Side-chain changes in a nanobody against a putative RNA-binding protein from Hamiltosporidium

A binder for this site on a putative RNA-binding protein from Hamiltosporidium must satisfy several kinds of chemistry in a small area. Helices present both acidic and basic side chains, while the neighboring strands and loops offer an aromatic ring, a hydroxyl and glycines that leave the backbone exposed. Any polar group covered by the binder gives up water and needs a partner in return.

The target sequence, which may be one domain of the protein, is: MIFRAHISNLHKSCTQETLLKEFKGYSNILEIKVPKNKYGYNKGYAFIDFSSSVEYLRFIKENNGTFINGKPIKIRKSKNSPLNENMVIYKK

The starting binder is a nanobody (VHH) of 114 residues: QVQLVESGGGLVQAEGSLRLSCLVSGDVPSRYTIGWYRQAPGKQREFVARIFSGGDTVYADSVRGRFTISKDNSKKTLYLQMGSLQPEDTAVYYCRLRSYGSYWGQGTQVTVSS

Predicted starting complex, target first:
């Protein structure tokens, strides 16, 4: 099962390598995607895929709002994630 | 250049308390996040706590309710008050500042005996 986080408010100079370095220490990362425009700059967002729901939720909690390249990032569950609030098993 | 110097580590009995300090100096950016990490022998470095400029805090689940992060801007010092310490809290504790770059201190050893 793949758990995707959406990262926004990225400085345009952030690359996949930037994010790999910043997020060392989180295991079970399957992929980091940083969509770019035709000029080679990122579009201001990225996706990070986890194989573990525990690591995924911990990653979001621990990193949301932290600074990368001078900007505070925003991290949320992707709409297509099994753990998106609309897809999470309802509890009481 | 940002410099981070941790202090306050040591040997303490289980259920004891310690307060760690991190002195921040150098060309400190106007906007940043700062927090504590730790690394036990043979383990990956892990997040402990973070404090934001507005005073909001985030804690790892393993330390919630036992540790308190705070800062004193006039002294340029970040604190970690550690209570109800257990042997599992034994680690080198690092402070980390993130802004345009990521900066680490050299760490301070905390050893909790049973």
């Amino acid at each position: 099962m793949i758990f995707r986080a959406h990262i926004s408010n990225l400085h345009k100079s952030c690359t996949q390598e930037t994010l790999l370095k910043e997020f060392k220490g989180y295991s079970n990362i399957l992929e980091i995607k940083v969509p770019k425009n035709k000029y080679g700059y990122n579009k201001g967002y990225a996706f990070i895929d986890f194989s573990s729901s525990v690591e995924y939720l911990r990653f979001i909690k621990e990193n949301n709002g932290t600074f990368i390249n001078g900007k505070p990032i925003k991290i949320r569950k992707s709409k297509n994630s099994p753990l998106n609030e609309n897809m999470v098993i309802y509890k009481k | 250049q940002v410099q981070l110097v941790e202090s306050g580590g040591g040997l303490v009995q289980a259920e004891g308390s310690l307060r760690l300090s991190c002195l921040v100096s150098g060309d400190v950016p106007s906007r940043y996040t700062i927090g504590w990490y730790r690394q036990a022998p043979g383990k990956q470095r892990e997040f402990v706590a973070r404090i934001f400029s507005g005073g909001d805090t985030v804690y790892a689940d393993s330390v919630r309710g036992r540790f308190t992060i705070s800062k004193d801007n006039s002294k340029k010092t970040l604190y970690l008050q550690m209570g109800s310490l257990q042997p599992e809290d034994t680690a080198v504790y690092y402070c980390r500042l993130r802004s345009y770059g990521s900066y680490w201190g050299q760490g301070t050893q905390v050893t909790v005996s049973s």

Residues are numbered sequentially along each chain, without an antibody numbering scheme. All structures and effects described here come from computation, and none has been measured. Each step is compared with the reference, the best design up to that point.

In the starting model, the binder's CDR1 residues Arg31 and Thr33 lie against target Phe67, and CDR2 runs past target Lys61, Glu62 and Gly65. In CDR3, Arg96 and Arg98 pair with target Glu22, while Ser99 and Tyr100 meet the target loop at Asn69 and Gly70.

1. V58Y, in CDR2, is predicted to bind worse. Val58 rests against target Lys61, but with tyrosine in its place the model finds no reliable binding arrangement. A large phenol ring may not fit where the compact valine sits, although there are no trustworthy new contacts to confirm this. Valine stays.

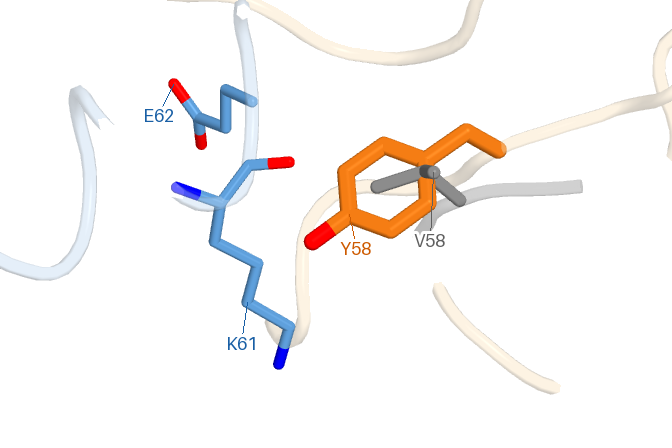
V58Y beside target Lys61 and Glu62, with the old side chain in gray, the new one in orange and target residues in blue. Throughout, dashed lines are the polar contacts of just the one model drawn; the discussion ignores those that don't recur across predictions.

2. R98K, in CDR3, is expected to enhance affinity. Arg98 forms a salt bridge with target Glu22, hydrogen bonds to Asn63 and Thr66, and lies against Thr66. Lysine keeps the salt bridge and the Thr66 hydrogen bond, gives up Asn63, and now both touches Phe67 and hydrogen bonds to its backbone. Binder Thr33 meanwhile loses its own hydrogen bond to Thr66. The compact ammonium group seems to suit this strand better than the broad, flat guanidinium does. The R98K design becomes the reference.

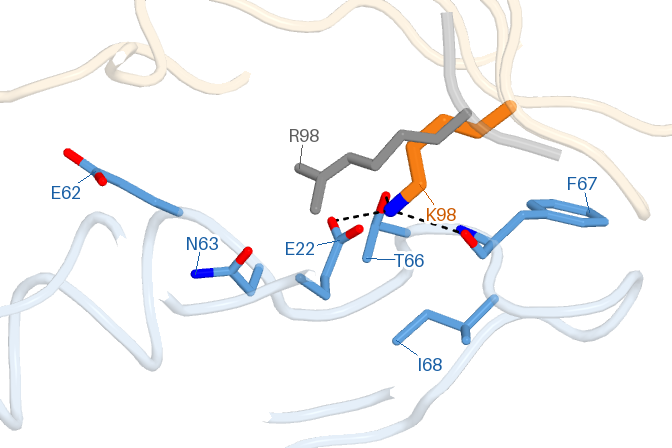
R98K among target Glu22, Glu62, Asn63, Thr66, Phe67 and Ile68.

3. Y59R, in CDR2, is predicted to bind much worse. In the reference, Tyr59 only grazes target Lys61, and the arginine variant cannot be placed on the target with confidence. The loss of so slight a contact does not explain so large an effect. The change is discarded.

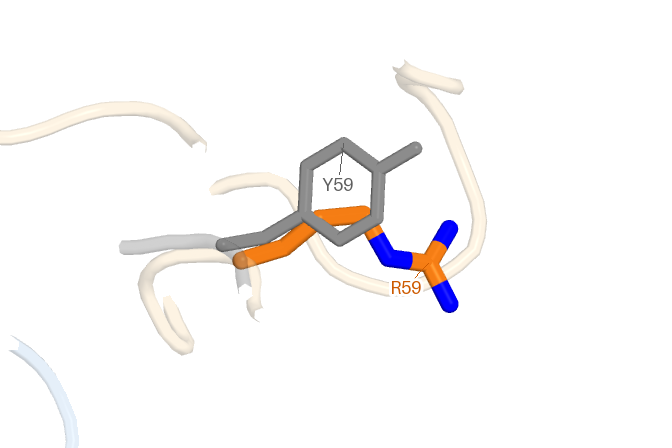
Y59R, with no target residue near enough to be drawn.

4. F52Y, in CDR2, leaves predicted binding essentially unchanged. The ring of Phe52 covers target Gly65, whose lack of a side chain lets a flat group approach the backbone. Tyrosine preserves this contact and adds a hydrogen bond to the backbone of target Asn64. The bond may do no more than repay the cost of taking the hydroxyl out of water. Phe52 is retained.

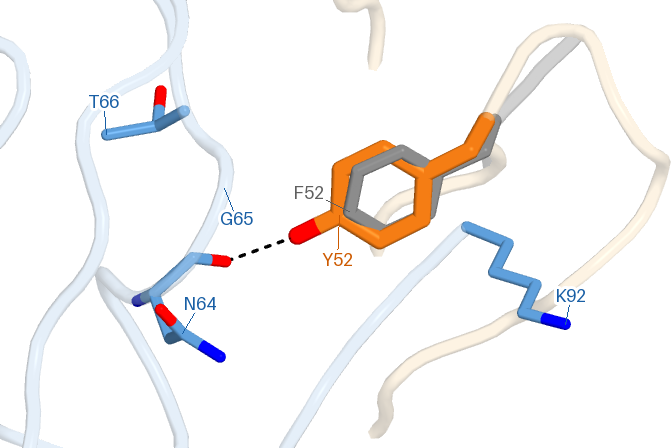
F52Y with target Asn64, Gly65, Thr66 and Lys92.

5. K98Y is expected to reduce affinity sharply. Lys98 links target Glu22, Thr66 and Phe67, whereas the tyrosine variant yields no dependable complex. A neutral ring cannot make the salt bridge, and its rigid bulk probably fits poorly among these polar partners. The reference keeps its lysine.

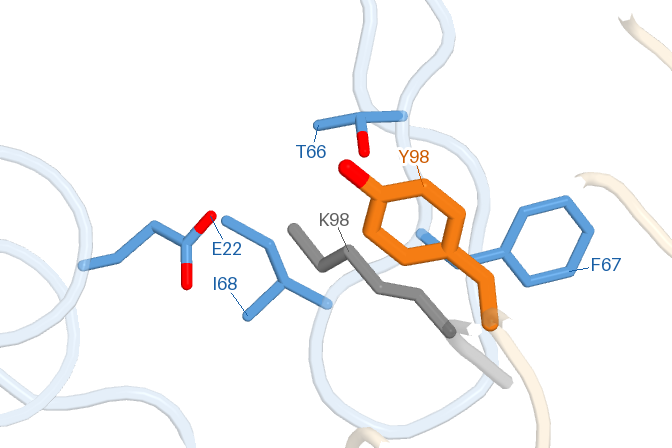
K98Y laid onto the earlier design's pose, with target Glu22, Thr66, Phe67 and Ile68.

6. Y100N, in CDR3, is about as likely to bind as the reference, by the model. Tyr100 leans on target Asn69 and Gly70, and the smaller asparagine only brushes them. Since the ring can be removed without an evident penalty, its contact with this loop appears to contribute little. The change is not adopted.

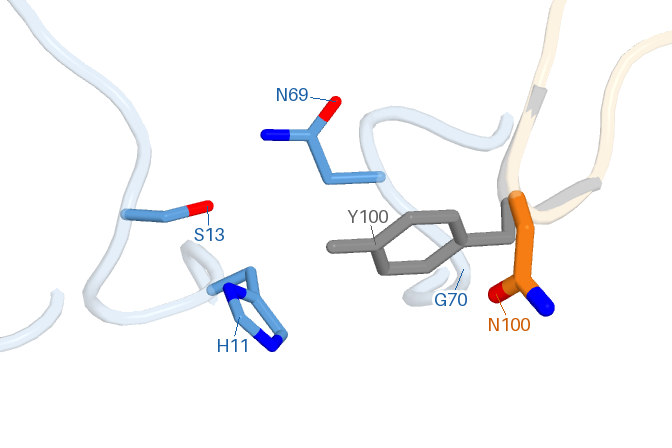
Y100N near target His11, Ser13, Asn69 and Gly70.

7. F52W has no clear effect on predicted binding. Tryptophan covers target Gly65 as phenylalanine does and adds a hydrogen bond to its backbone, presumably through the indole NH. Elsewhere, binder Val58 loses contact with target Lys61. As in step 4, the position accepts another aromatic ring, and an added hydrogen bond brings no net gain. Phenylalanine remains.

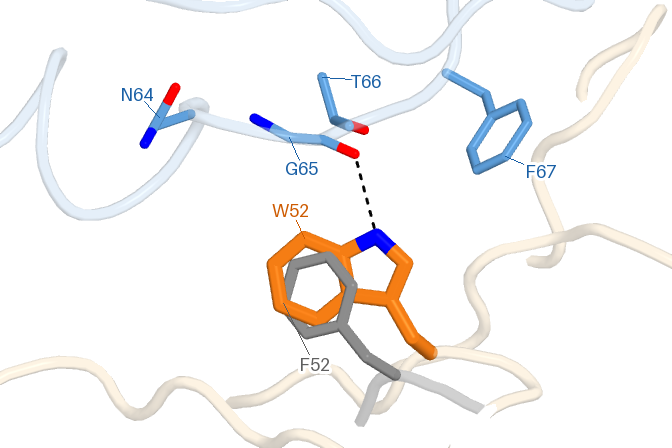
F52W with target Asn64, Gly65, Thr66 and Phe67.

8. R50Q, in CDR2, is far less likely to bind, by the model. Arg50 hydrogen bonds to the backbone of target Glu62, and the glutamine variant has no well-defined position on the target. Glutamine can also donate hydrogen bonds, but it is shorter and uncharged, so arginine's reach or its charge may be what matters here. Arg50 is kept.

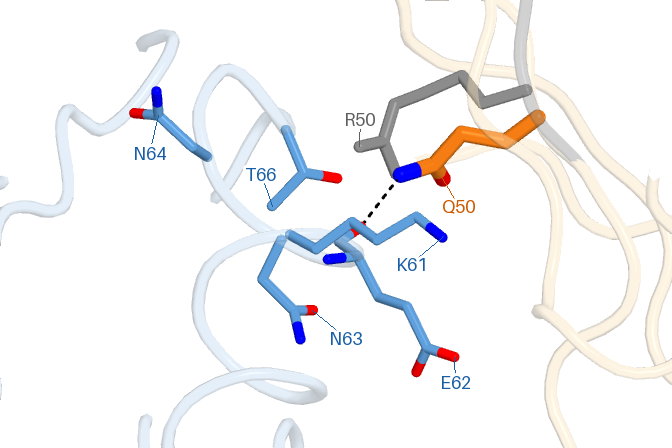
R50Q facing target Lys61, Glu62, Asn63, Asn64 and Thr66.

9. V58I is predicted to bind about equally well. Isoleucine sits against target Lys61 just as valine does. Both side chains are nonpolar and branched at the beta carbon, and the additional carbon seems to be accommodated without finding anything new to touch. The reference is unaltered.

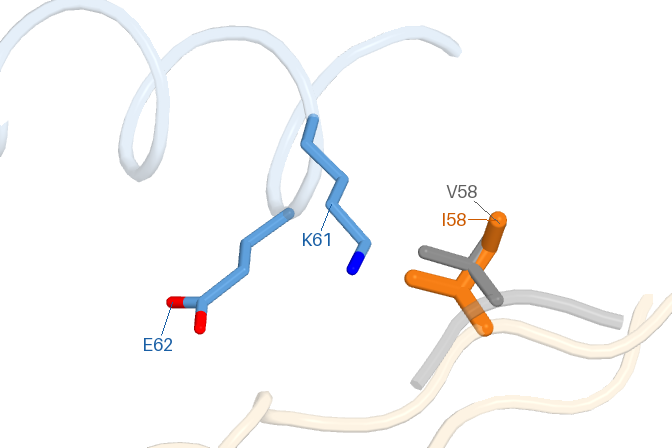
V58I beside target Lys61 and Glu62.

10. T33E, in CDR1, is expected to enhance affinity greatly. In the reference, Thr33 simply touches target Phe67. The longer glutamate lies along both Thr66 and Phe67 and hydrogen bonds to Thr66 and to the Phe67 backbone. A carboxylate is a strong acceptor, so it plausibly satisfies donors on this strand that threonine leaves unused. It may also complement binder Lys98, which engages the same target residues.

The surrounding contacts shift as well. Binder Phe52 extends onto Thr66 and Phe67, and Val58 moves from target Lys61 to Glu62, while Arg31 draws back from Phe67 and Tyr100 from Gly70. Some of the gain may come from this reseating. The design with T33E + R98K becomes the reference.

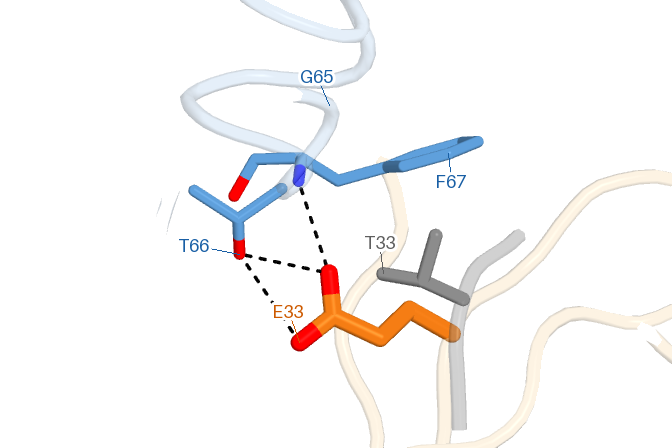
T33E against target Gly65, Thr66 and Phe67.

11. Y59R, made now on the reference containing Glu33, leaves predicted binding about the same. Both tyrosine and arginine make only glancing contact with target Glu62, and no salt bridge forms. The contrast with step 3 shows that the effect of a change can depend on its background, perhaps because Glu33 holds the modelled complex together more firmly. Tyr59 stays.

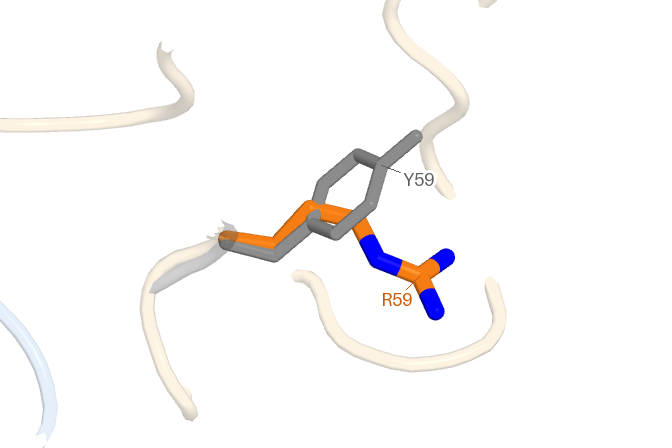
Y59R in the design carrying Glu33, with no target residue close enough to show.

12. G54N, in CDR2, is expected to have little effect on affinity. Neither glycine nor asparagine makes a lasting contact with the target. The loop evidently tolerates a side chain here, but the new amide has no target partner. Glycine is retained.

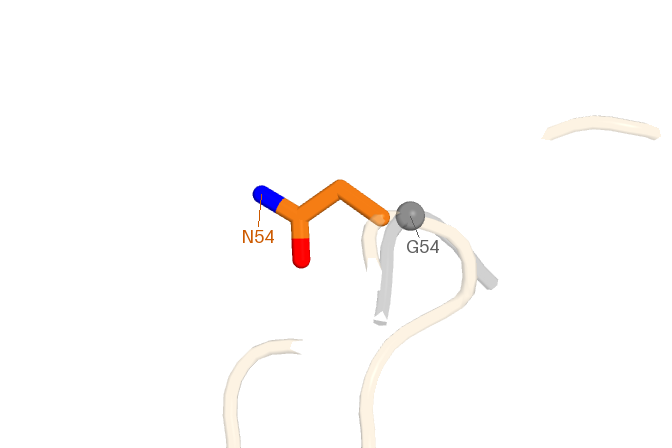
G54N, with no target residue within drawing range.

13. Y100R is predicted to bind neither better nor worse. Tyr100 now rests on target Asn69, whereas arginine only skims Asn69 and Gly70. These neutral residues offer no counter-charge, so the guanidinium probably remains in water. The change is not carried forward.

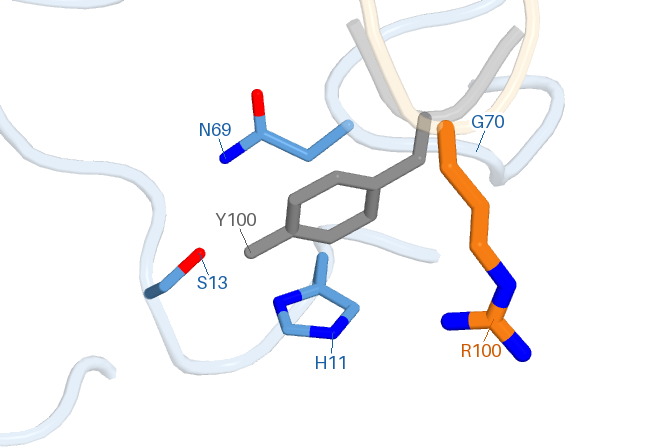
Y100R near target His11, Ser13, Asn69 and Gly70.

14. R50A is expected to reduce affinity. Alanine loses the hydrogen bond to the backbone of target Glu62 and makes no persistent contact of its own. Binder Tyr100 also shifts from target Asn69 to Gly70. Together with step 8, this suggests that position 50 needs a long, positively charged donor, though the two penalties arise on different references and cannot be compared directly. Arginine stays.

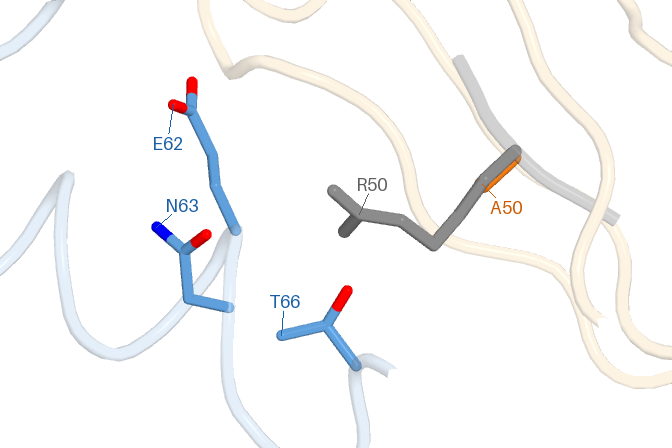
R50A facing target Glu62, Asn63 and Thr66.

15. Y100F leaves predicted binding effectively unchanged. Without the hydroxyl, the ring exchanges its closer contact with target Asn69 for a light touch on Asn69 and Gly70. An amide, a cation and a nonpolar ring have now each substituted for tyrosine with little consequence, as would be expected at the rim of an interface. Tyr100 remains.

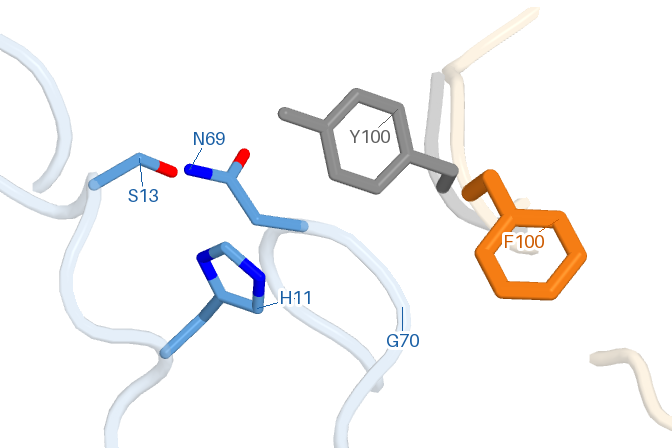
Y100F near target His11, Ser13, Asn69 and Gly70.

16. R31S, in CDR1, is about as likely to bind as the reference, by the model. Arg31 has only marginal contact with target Phe67 and Pro72, and serine keeps a faint contact with Phe67 alone. Neither length nor charge appears important at this position in the current design. The reference keeps Arg31.

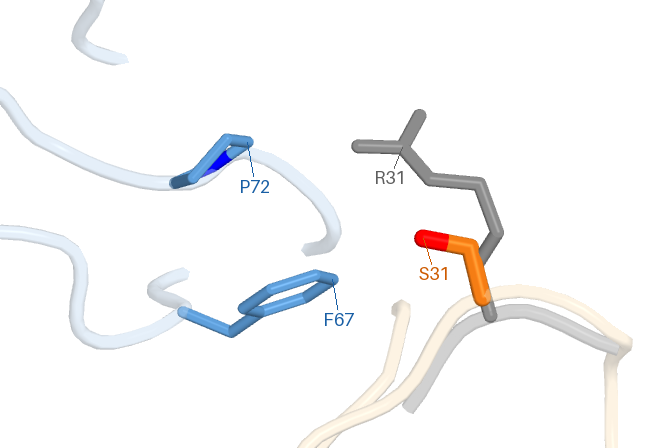
R31S with target Phe67 and Pro72.

17. V58Y, repeated on the current reference, is predicted to bind worse. Val58 lies against target Glu62, but tyrosine holds no stable contact with the target, and binder Phe52 loses its contact with Thr66. The larger side chain thus touches less and seems to disturb a neighbor. Steps 1 and 9 fit the same reading, that this position suits a modest aliphatic group. Valine is kept.

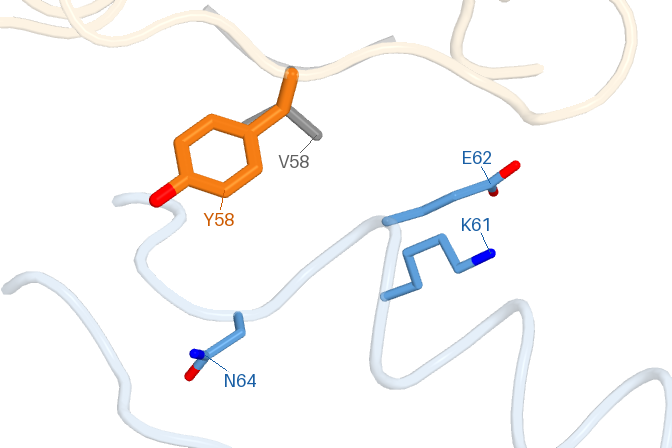
V58Y with target Lys61, Glu62 and Asn64.

18. K98R, which restores the original residue in the presence of Glu33, is expected to reduce affinity greatly. Arginine retains the salt bridge to target Glu22 and the hydrogen bond to Thr66, and it lies against Thr66 and Phe67. However, lysine's hydrogen bond to the Phe67 backbone disappears, and so does the one made by binder Glu33. Renewed contacts of binder Arg31 with Phe67 and Tyr100 with Gly70 do not compensate. As in step 2, positive charge alone is evidently insufficient, and the bulkier guanidinium may also keep Glu33 from settling against the strand. Lys98 is retained.

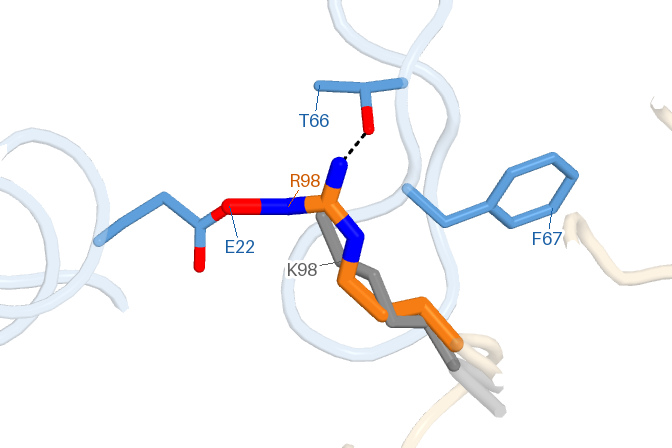
K98R with target Glu22, Thr66 and Phe67.

The best design is the one reached in step 10, carrying T33E + R98K. Its interface is modelled with confidence, and it is predicted to bind far better than the starting nanobody.

Its sequence is: QVQLVESGGGLVQAEGSLRLSCLVSGDVPSRYEIGWYRQAPGKQREFVARIFSGGDTVYADSVRGRFTISKDNSKKTLYLQMGSLQPEDTAVYYCRLKSYGSYWGQGTQVTVSS

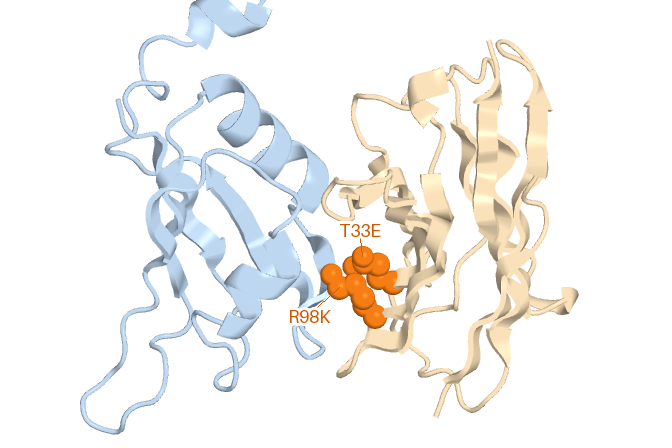
The final complex, with the target in pale blue, the binder in pale orange and the side chains that differ from the start as orange spheres.

The predictions favor a binder that engages the target strand at Thr66 and Phe67, including its backbone. Glutamate at binder position 33 and lysine at 98 both hydrogen bond there, and Lys98 joins Arg96 in pairing with target Glu22. Along the helix, the model prefers arginine at 50, reaching the backbone of target Glu62, and a compact aliphatic residue at 58, either valine or isoleucine. Position 52 accepts each aromatic ring tried over target Gly65. Binder Phe47 against target Glu62, Asp61 paired with target Lys61, and the backbone hydrogen bond from Ser99 to target Gly70 complete the interface, but like Arg96 they are not varied, so their contributions are untested.

The changes to avoid, by the model, are arginine or tyrosine at 98, glutamine or alanine at 50, and tyrosine at 58. Arginine at 59 is tolerated only in the design with Glu33, and the substitutions tried at 31, 54 and 100 make little difference. Additional hydrogen bonds at the side of the site, as from position 52, bring no predicted gain. What the predictions reward is side chains of the right length and shape to pair with the Thr66 and Phe67 strand while keeping a positive charge beside Glu22.